# Substitutions in a nanobody against a bacterial ferredoxin

The target was a ferredoxin from Pseudomonadota, a member of a family of iron-sulfur electron carriers. Its site combined a helical stretch rich in hydrophobic side chains with neighbouring loops bearing charged and aromatic ones.

Target sequence: MAFIVGKECNGCKYTVCVDVCPVDAFHEAEKFLVINPDTCISCSVCAPECPVDAIYDEFDLPIKQISYLEINRNFSSLYPVISASKATMVFRK

Starting nanobody: DVQLVESGGGLVQPGGSLRLSCAASGDIFSIITMGWYRQAPGKQRELVATIFSSGTTYYADSVKGRFTISRDNAKNTVYLQMNSLRPEDTAVYYCNALVYTEGGILEDYWGQGTLVTVSS

Predicted starting complex, target first:
Amino acid sequence: MAFIVGKECNGCKYTVCVDVCPVDAFHEAEKFLVINPDTCISCSVCAPECPVDAIYDEFDLPIKQISYLEINRNFSSLYPVISASKATMVFRK
Amino acid sequence: DVQLVESGGGLVQPGGSLRLSCAASGDIFSIITMGWYRQAPGKQRELVATIFSSGTTYYADSVKGRFTISRDNAKNTVYLQMNSLRPEDTAVYYCNALVYTEGGILEDYWGQGTLVTVSS
Repeated sequence: MAFIVGKECNGCKYTVCVDVCPVDAFHEAEKFLVINPDTCISCSVCAPECPVDAIYDEFDLPIKQISYLEINRNFSSLYPVISASKATMVFRK
Repeated sequence: DVQLVESGGGLVQPGGSLRLSCAASGDIFSIITMGWYRQAPGKQRELVATIFSSGTTYYADSVKGRFTISRDNAKNTVYLQMNSLRPEDTAVYYCNALVYTEGGILEDYWGQGTLVTVSS
């Protein structure tokens, strides 16, 4: 099982949660973060660090956001790992 | 932008079948997933089925085994085959696309809806 970054992260990159991931499961897309579900060890420490509450246990992911399961997997293969937090960025939607 | 046009709704008896179509046009190469939602009077819109670009499908528990989502990439069209219809399936059915925009943001696009009525 894995943790999933949901739609709440879309359009902003609060990267403080990256620092607590022991396995560097986060990847950085242009305007949001994703978690590689194959790397994630389900430790749960990142979820309370998300300032927009975007990080879900796979079982708690709102059903309206089911597409984010594939988005997290697919975008992890396309975008680079982020292993340390950066300055917070908020993008216009 | 993406435009979605649903068709195939109508009146059908319980136990009957109906096939919905959703044709996509515009910036179709930016589409990540397509799916079907429905909204019955007085209720919130709910997910029915989704199909990912990979071909992987997901179904709501209430329709699993009865409905099948499929995709014809040559026509940029997604279908929902609805079998063993029940009165509680009565709703306006909406096509949805999740699009990765040039701005780097994910956006939902919706069709206008097609009415399905299941009544004896």

Numbering runs sequentially along each chain, without an antibody scheme. All structures and binding effects here are model predictions, and experiments might disagree. A script chose the substitutions, applying each set to the running best, initially the starting nanobody.

## Variant 1

S54K + G104Q sharply decreased predicted affinity, and the starting design stayed. The binder's Ser54 (CDR2) had grazed target Glu70, while Gly104 (CDR3) lay near target Glu30, Lys31 and Phe32. Replacing glycine may have crowded the loop, but the variant had no reliable pose to examine.

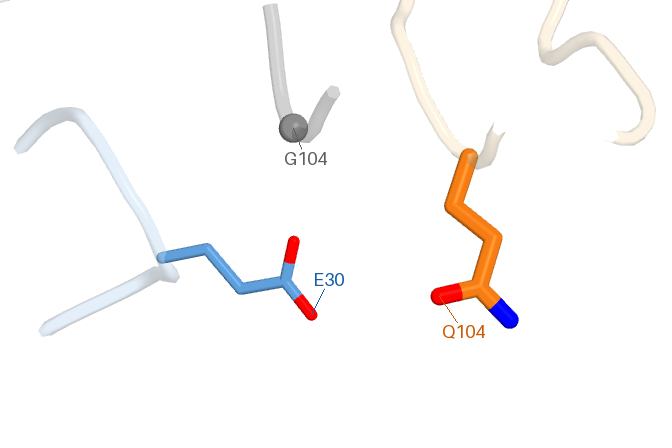
G104Q near target Glu30, overlaid on the earlier pose, with the old side chain gray, the new one orange and target residues blue. Here and below, any dashes link polar atoms that lie close in one sampled model; the discussion ignores those that don't recur across predictions.

## Variant 2

I32L + L98T + D108Y was predicted to be harmful and was dropped. Binder Ile32 (CDR1) had brushed target Ile71, Leu98 (CDR3) had packed against it, and Asp108 (CDR3) had lain near target Lys7. Losing hydrophobic bulk or negative charge could have mattered, though the new pose was uncertain.

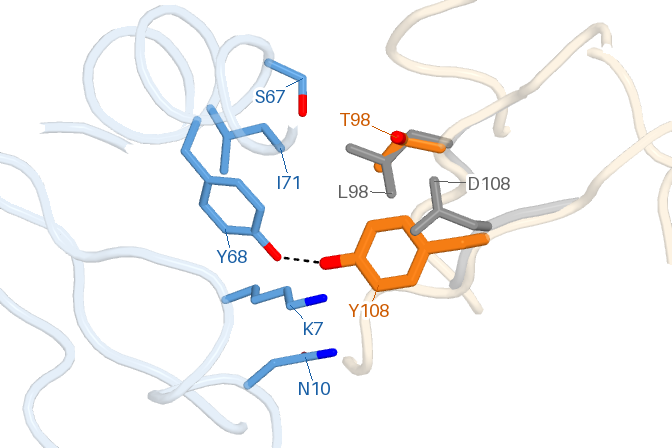
D108Y and L98T with target Lys7, Asn10, Ser67, Tyr68 and Ile71.

## Variant 3

Y58F + I105D lowered predicted affinity and was not kept. Binder Tyr58 (CDR2) had rested on target Ile66, and Ile105 (CDR3) on target Lys31 and Lys93. No dependable pose emerged. Aspartate might seem suited to lysines, but their long carbon chains also offer nonpolar packing.

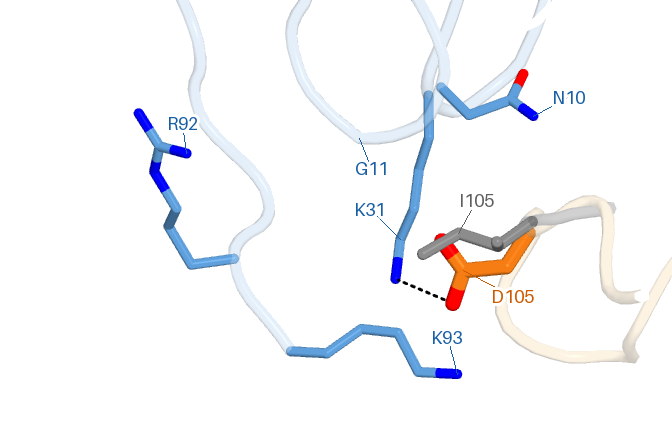
I105D with target Asn10, Gly11, Lys31, Arg92 and Lys93.

## Variant 4

Y100D + G104L + L106Y, all in CDR3, caused a large decrease in predicted affinity and was discarded. Binder Tyr100 had packed against target Phe32 and Phe75 and hydrogen-bonded to Tyr79. Binder Leu106 had nestled among target Phe32, Tyr68 and Ile71, its backbone bonded to Asn10. Charge and extra bulk probably suited this hydrophobic patch poorly, although the variant could not be placed reliably.

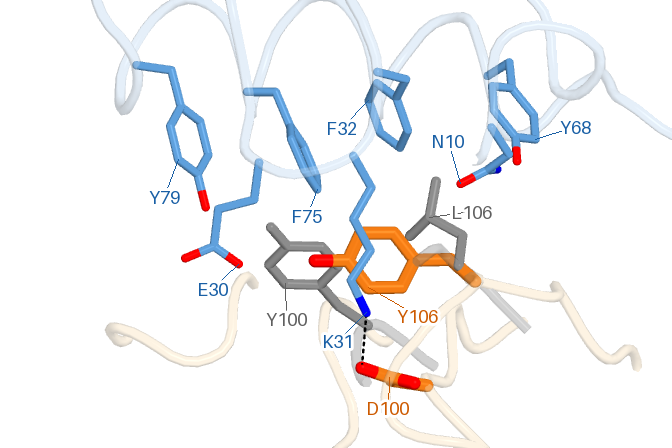
L106Y and Y100D with target Asn10, Phe32, Tyr68, Phe75 and Tyr79.

## Variant 5

S53G + Y100W was predicted to be harmful, leaving the running best unchanged. Binder Ser53 (CDR2) had only skimmed target Glu70. Tryptophan kept position 100 aromatic but lacked the hydroxyl that could bond to target Tyr79, a possible cost that the uncertain pose could not confirm.

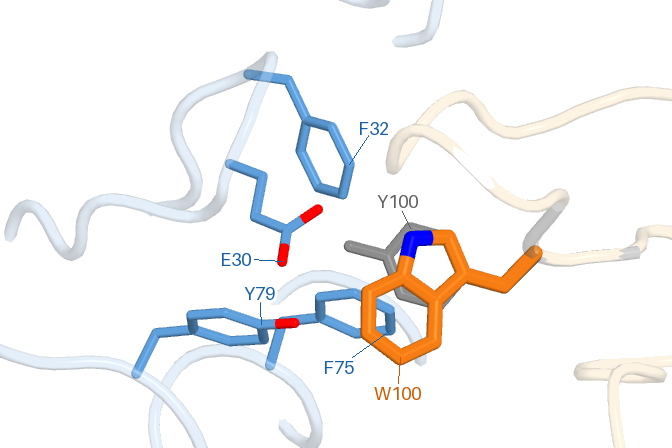
Y100W with target Glu30, Phe32, Phe75 and Tyr79.

## Variant 6

L98I + I105F increased predicted affinity and became the running best. Binder Phe105 kept the contacts with target Lys31 and Lys93 and added Asn10, Gly11 and Phe91, suggesting that a broad ring covered these loops better. Binder Ile98 reached target Tyr68 as well as Ile71, so either substitution could have helped. Elsewhere, binder Tyr37 gained a hydrogen bond to the target's Ile63 backbone, while binder Thr33 lost one to Ser67.

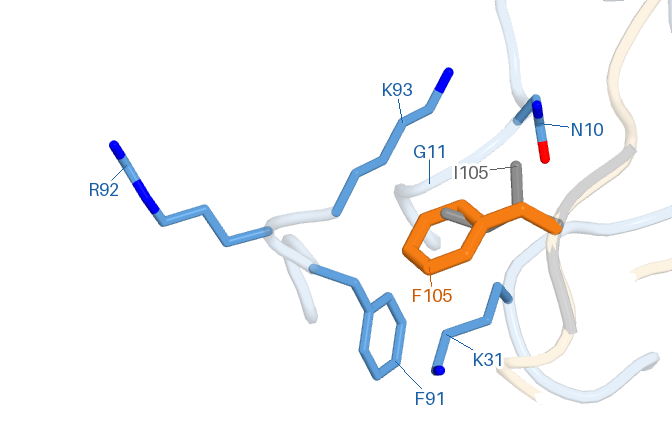
I105F with target Asn10, Gly11, Lys31, Phe91 and Lys93.

## Variant 7

With T33H + Y100W, predicted affinity fell steeply, and the pair was rejected. Binder Thr33 (CDR1) had sat against target Ser67, where histidine may have been too bulky, and Tyr100 was again replaced. No trustworthy pose was available to distinguish the effects.

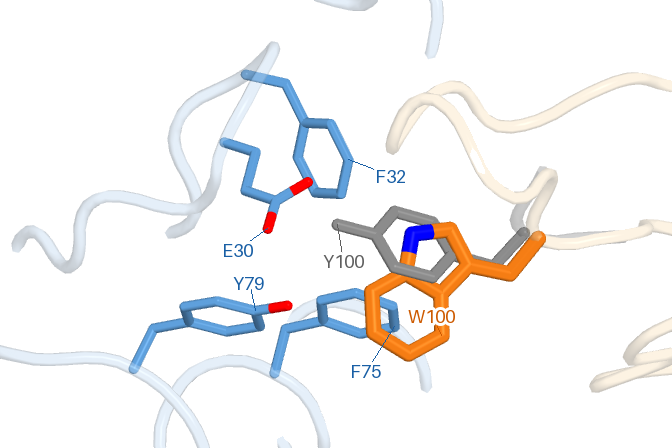
Y100W with target Glu30, Phe32, Phe75 and Tyr79.

## Variant 8

I32V + T33S + F105Y was predicted to be harmless but no better, so variant 6 stayed. In the binder, position 32 moved from target Phe75 to Ile71, and Ser33 hydrogen-bonded to target Ser67. Tyr105 preserved the ring's packing and bonded to the target's Arg92 backbone. The added hydrogen bonds brought no net gain, perhaps because they merely replaced bonds to water.

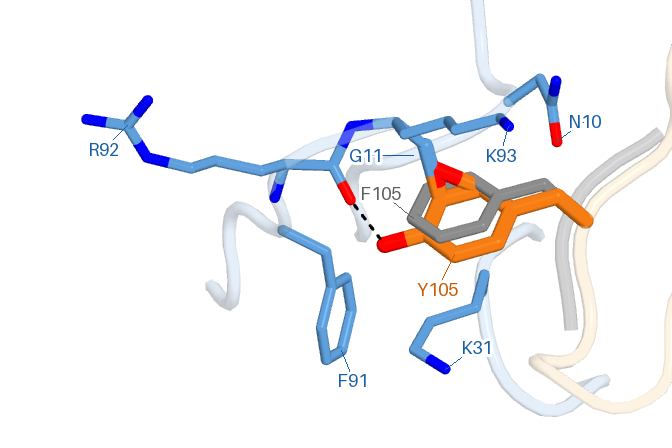
F105Y with target Asn10, Gly11, Lys31, Phe91, Arg92 and Lys93.

## Variant 9

S53N + E107D was predicted to be helpful and was carried forward. Binder position 53 had no lasting target contact before or after. In CDR3, Glu107 had none either, but the shorter Asp107 formed a salt bridge with target Arg92. That pairing was the likelier source of the gain, which came despite binder Phe105 leaving target Lys93.

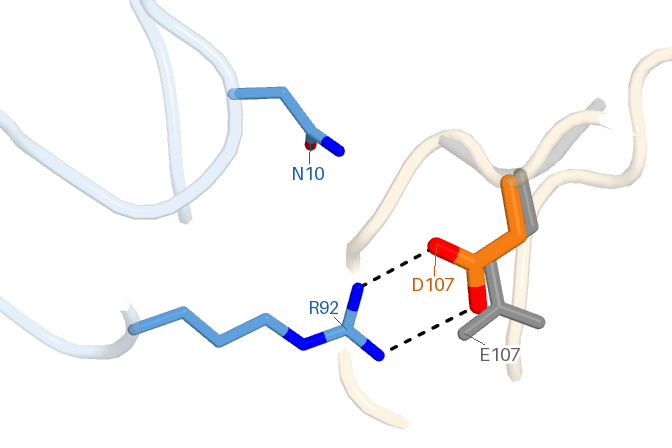
E107D with target Asn10 and Arg92.

## Variant 10

T33S + F52L + I98L raised predicted affinity and became the running best. Binder Ser33 hydrogen-bonded to target Ser67, and Leu52 (CDR2) packed against Ser67 and Glu70 as phenylalanine had. The restored Leu98 only grazed the helix, and some packing on target Asn10, Lys64 and Ile66 disappeared. The contacts did not clearly explain the gain, especially as the same hydrogen bond had appeared in variant 8.

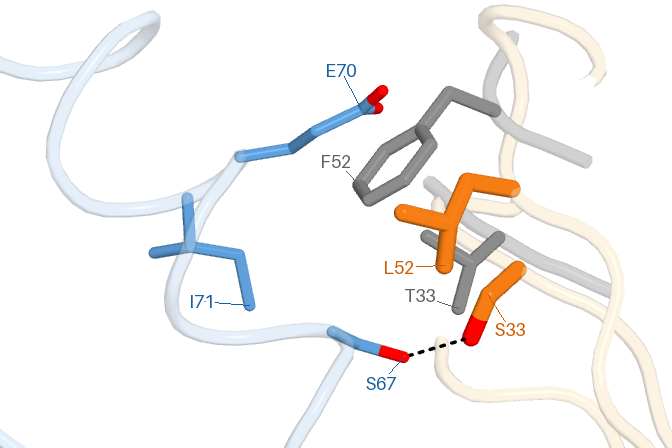
F52L and T33S with target Ser67, Glu70 and Ile71.

## Variant 11

L52W + Y58L + F105D greatly decreased predicted affinity and was dropped. The pose shifted: binder Trp52 met target Asn74 instead of Ser67 and Glu70, Leu58 left target Ile66, and Ser33 lost its hydrogen bond. Binder Asp105 formed a salt bridge with target Lys31 but gave up Gly11, Phe91 and Arg92. One charge pair apparently could not offset the combined losses.

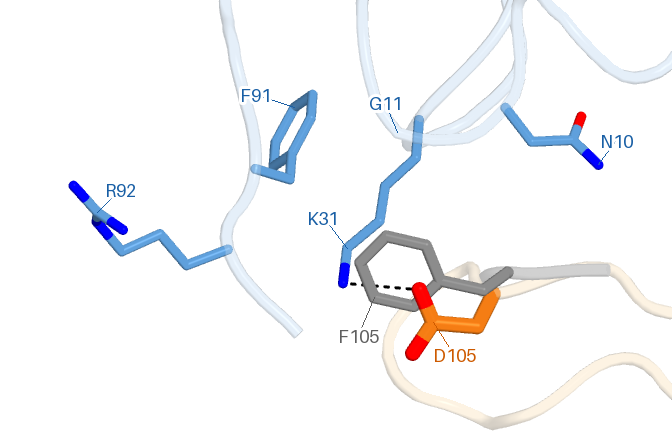
F105D with target Asn10, Gly11, Lys31, Phe91 and Arg92.

## Variant 12

T56S + G103D left predicted affinity about the same and was not adopted. Binder position 56 (CDR2) still just brushed target Glu70. Asp103 (CDR3) kept glycine's hydrogen bond to target Lys31, which used the binder's backbone and so needed no particular side chain.

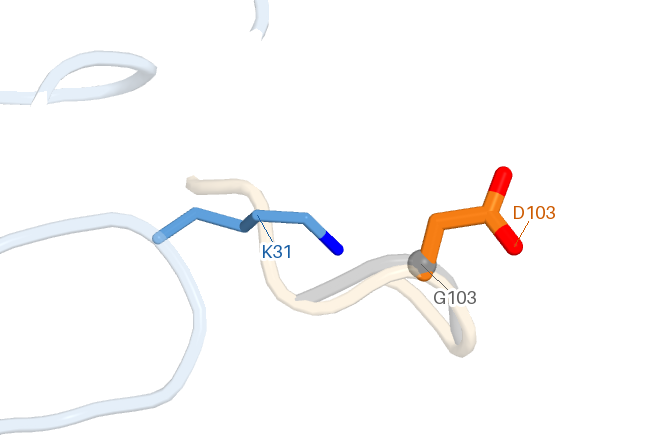
G103D with target Lys31.

## Variant 13

I32N + G103D was predicted to be harmful, and variant 10 remained the running best. Both binder positions kept their partners, target Ile71 and Lys31 respectively. Binder Asn53 and Ser54 gained backbone hydrogen bonds to target Glu70, but Ser33 lost its bond to Ser67 and framework Leu47 left Ile63. Those losses may have outweighed the gains.

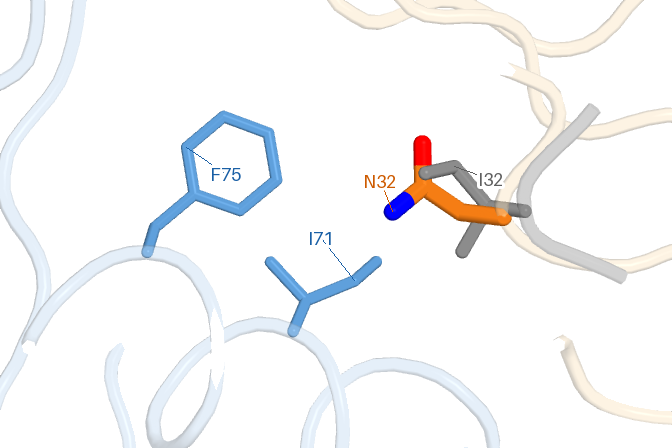
I32N with target Ile71 and Phe75.

## Variant 14

Predicted affinity dropped heavily with Y100M + F105I + L106M, which was discarded. The substitutions removed two CDR3 rings and the branched leucine lying among target Phe32, Tyr68 and Ile71. All three replacements were hydrophobic, hinting that shape also mattered, but the pose was too uncertain to tell.

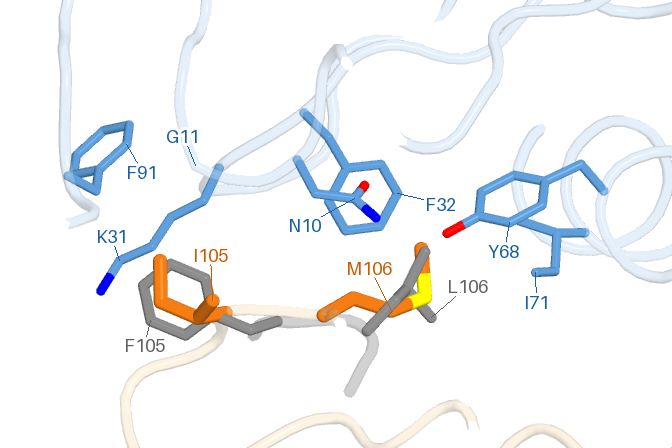
L106M and F105I with target Gly11, Lys31, Phe32, Tyr68, Ile71 and Phe91.

## Variant 15

I28T + I32N + T56S increased predicted affinity and took over as the running best. The substituted binder positions kept their roles: 28 (CDR1) had no steady contact, 32 lay against target Ile71, and 56 grazed Glu70. Elsewhere, binder Thr50 gained packing on target Ile66, Leu98 on Tyr68, and Ser54 a backbone hydrogen bond to Glu70. The benefit seemed indirect, and since I32N also featured in variant 13, its effect may have depended on its companions.

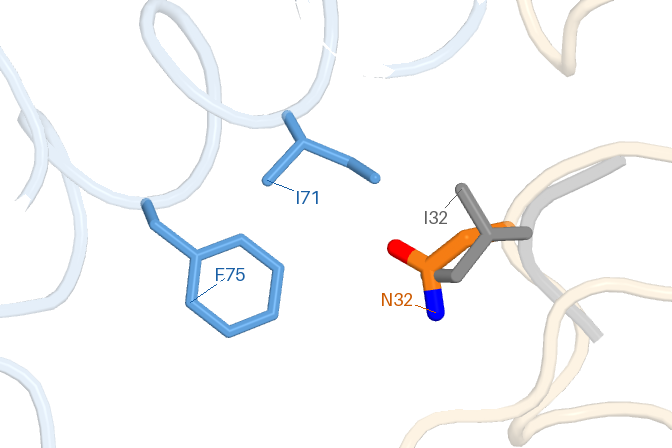
I32N with target Ile71 and Phe75.

## Variant 16

G104N + L106W was predicted to be very harmful and was not kept. Binder Asn104 pressed on target Glu30 and Lys31, which glycine had only skirted. Trp106 retained the backbone bond to target Asn10 but traded Tyr68 for Phe75. Hydrogen bonds from binder Tyr100 to target Tyr79 and from Ser54 to Glu70 disappeared, suggesting that the added bulk displaced other contacts.

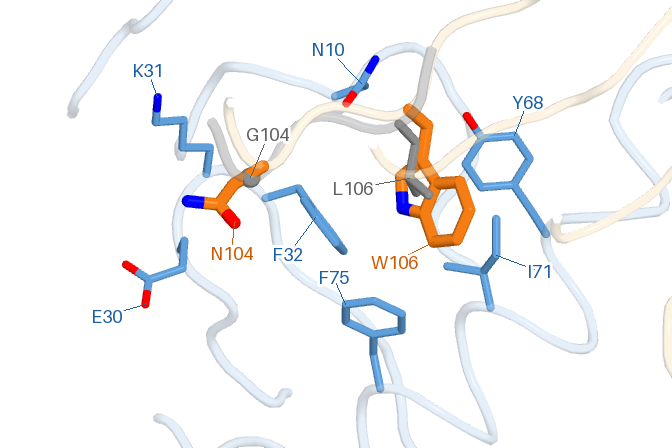
L106W and G104N with target Asn10, Glu30, Lys31, Phe32, Tyr68, Ile71 and Phe75.

## The final design

Variant 15 was the overall best, with a confidently modelled interface and far higher predicted affinity than the start. It carried I28T + I32N + T33S + F52L + S53N + T56S + I105F + E107D.

Final nanobody: DVQLVESGGGLVQPGGSLRLSCAASGDTFSINSMGWYRQAPGKQRELVATILNSGSTYYADSVKGRFTISRDNAKNTVYLQMNSLRPEDTAVYYCNALVYTEGGFLDDYWGQGTLVTVSS

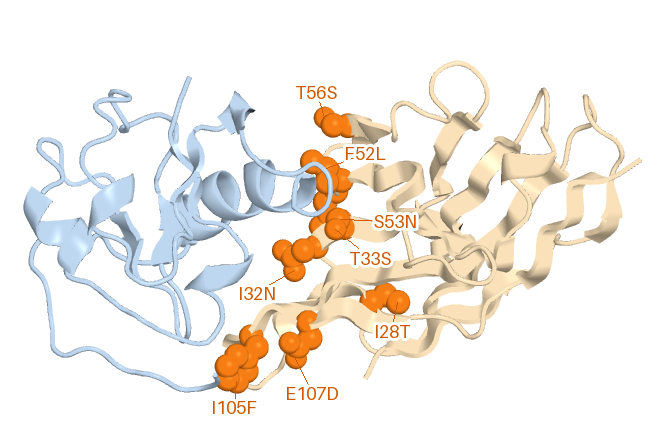
The final complex, with the target pale blue, the binder pale orange and side chains that differ from the start as orange spheres.

## What this target wants from a binder

The predictions favored a CDR3 with Tyr100 against target Phe32, Phe75 and Tyr79, and leucines at 98 and 106 against target Tyr68 and Ile71. Binder position 105 suited phenylalanine or tyrosine, spread across target Gly11, Lys31 and Phe91. Binder Asp107 and Asp108 supplied salt bridges to target Arg92 and Lys7.

Along the helix, the favored design used small hydroxyl side chains, Ser33 and Ser54, to bond to target Ser67 and Glu70. Binder Leu47, Thr50, Leu52 and Tyr58 provided packing from target Ile63 to Glu70.

The predictions argued against replacing binder Tyr100, Gly104 or Leu106, putting aspartate at 105, or introducing histidine at 33 or tryptophan at 52. No substitution was tried alone, so these preferences remained inferences from combinations.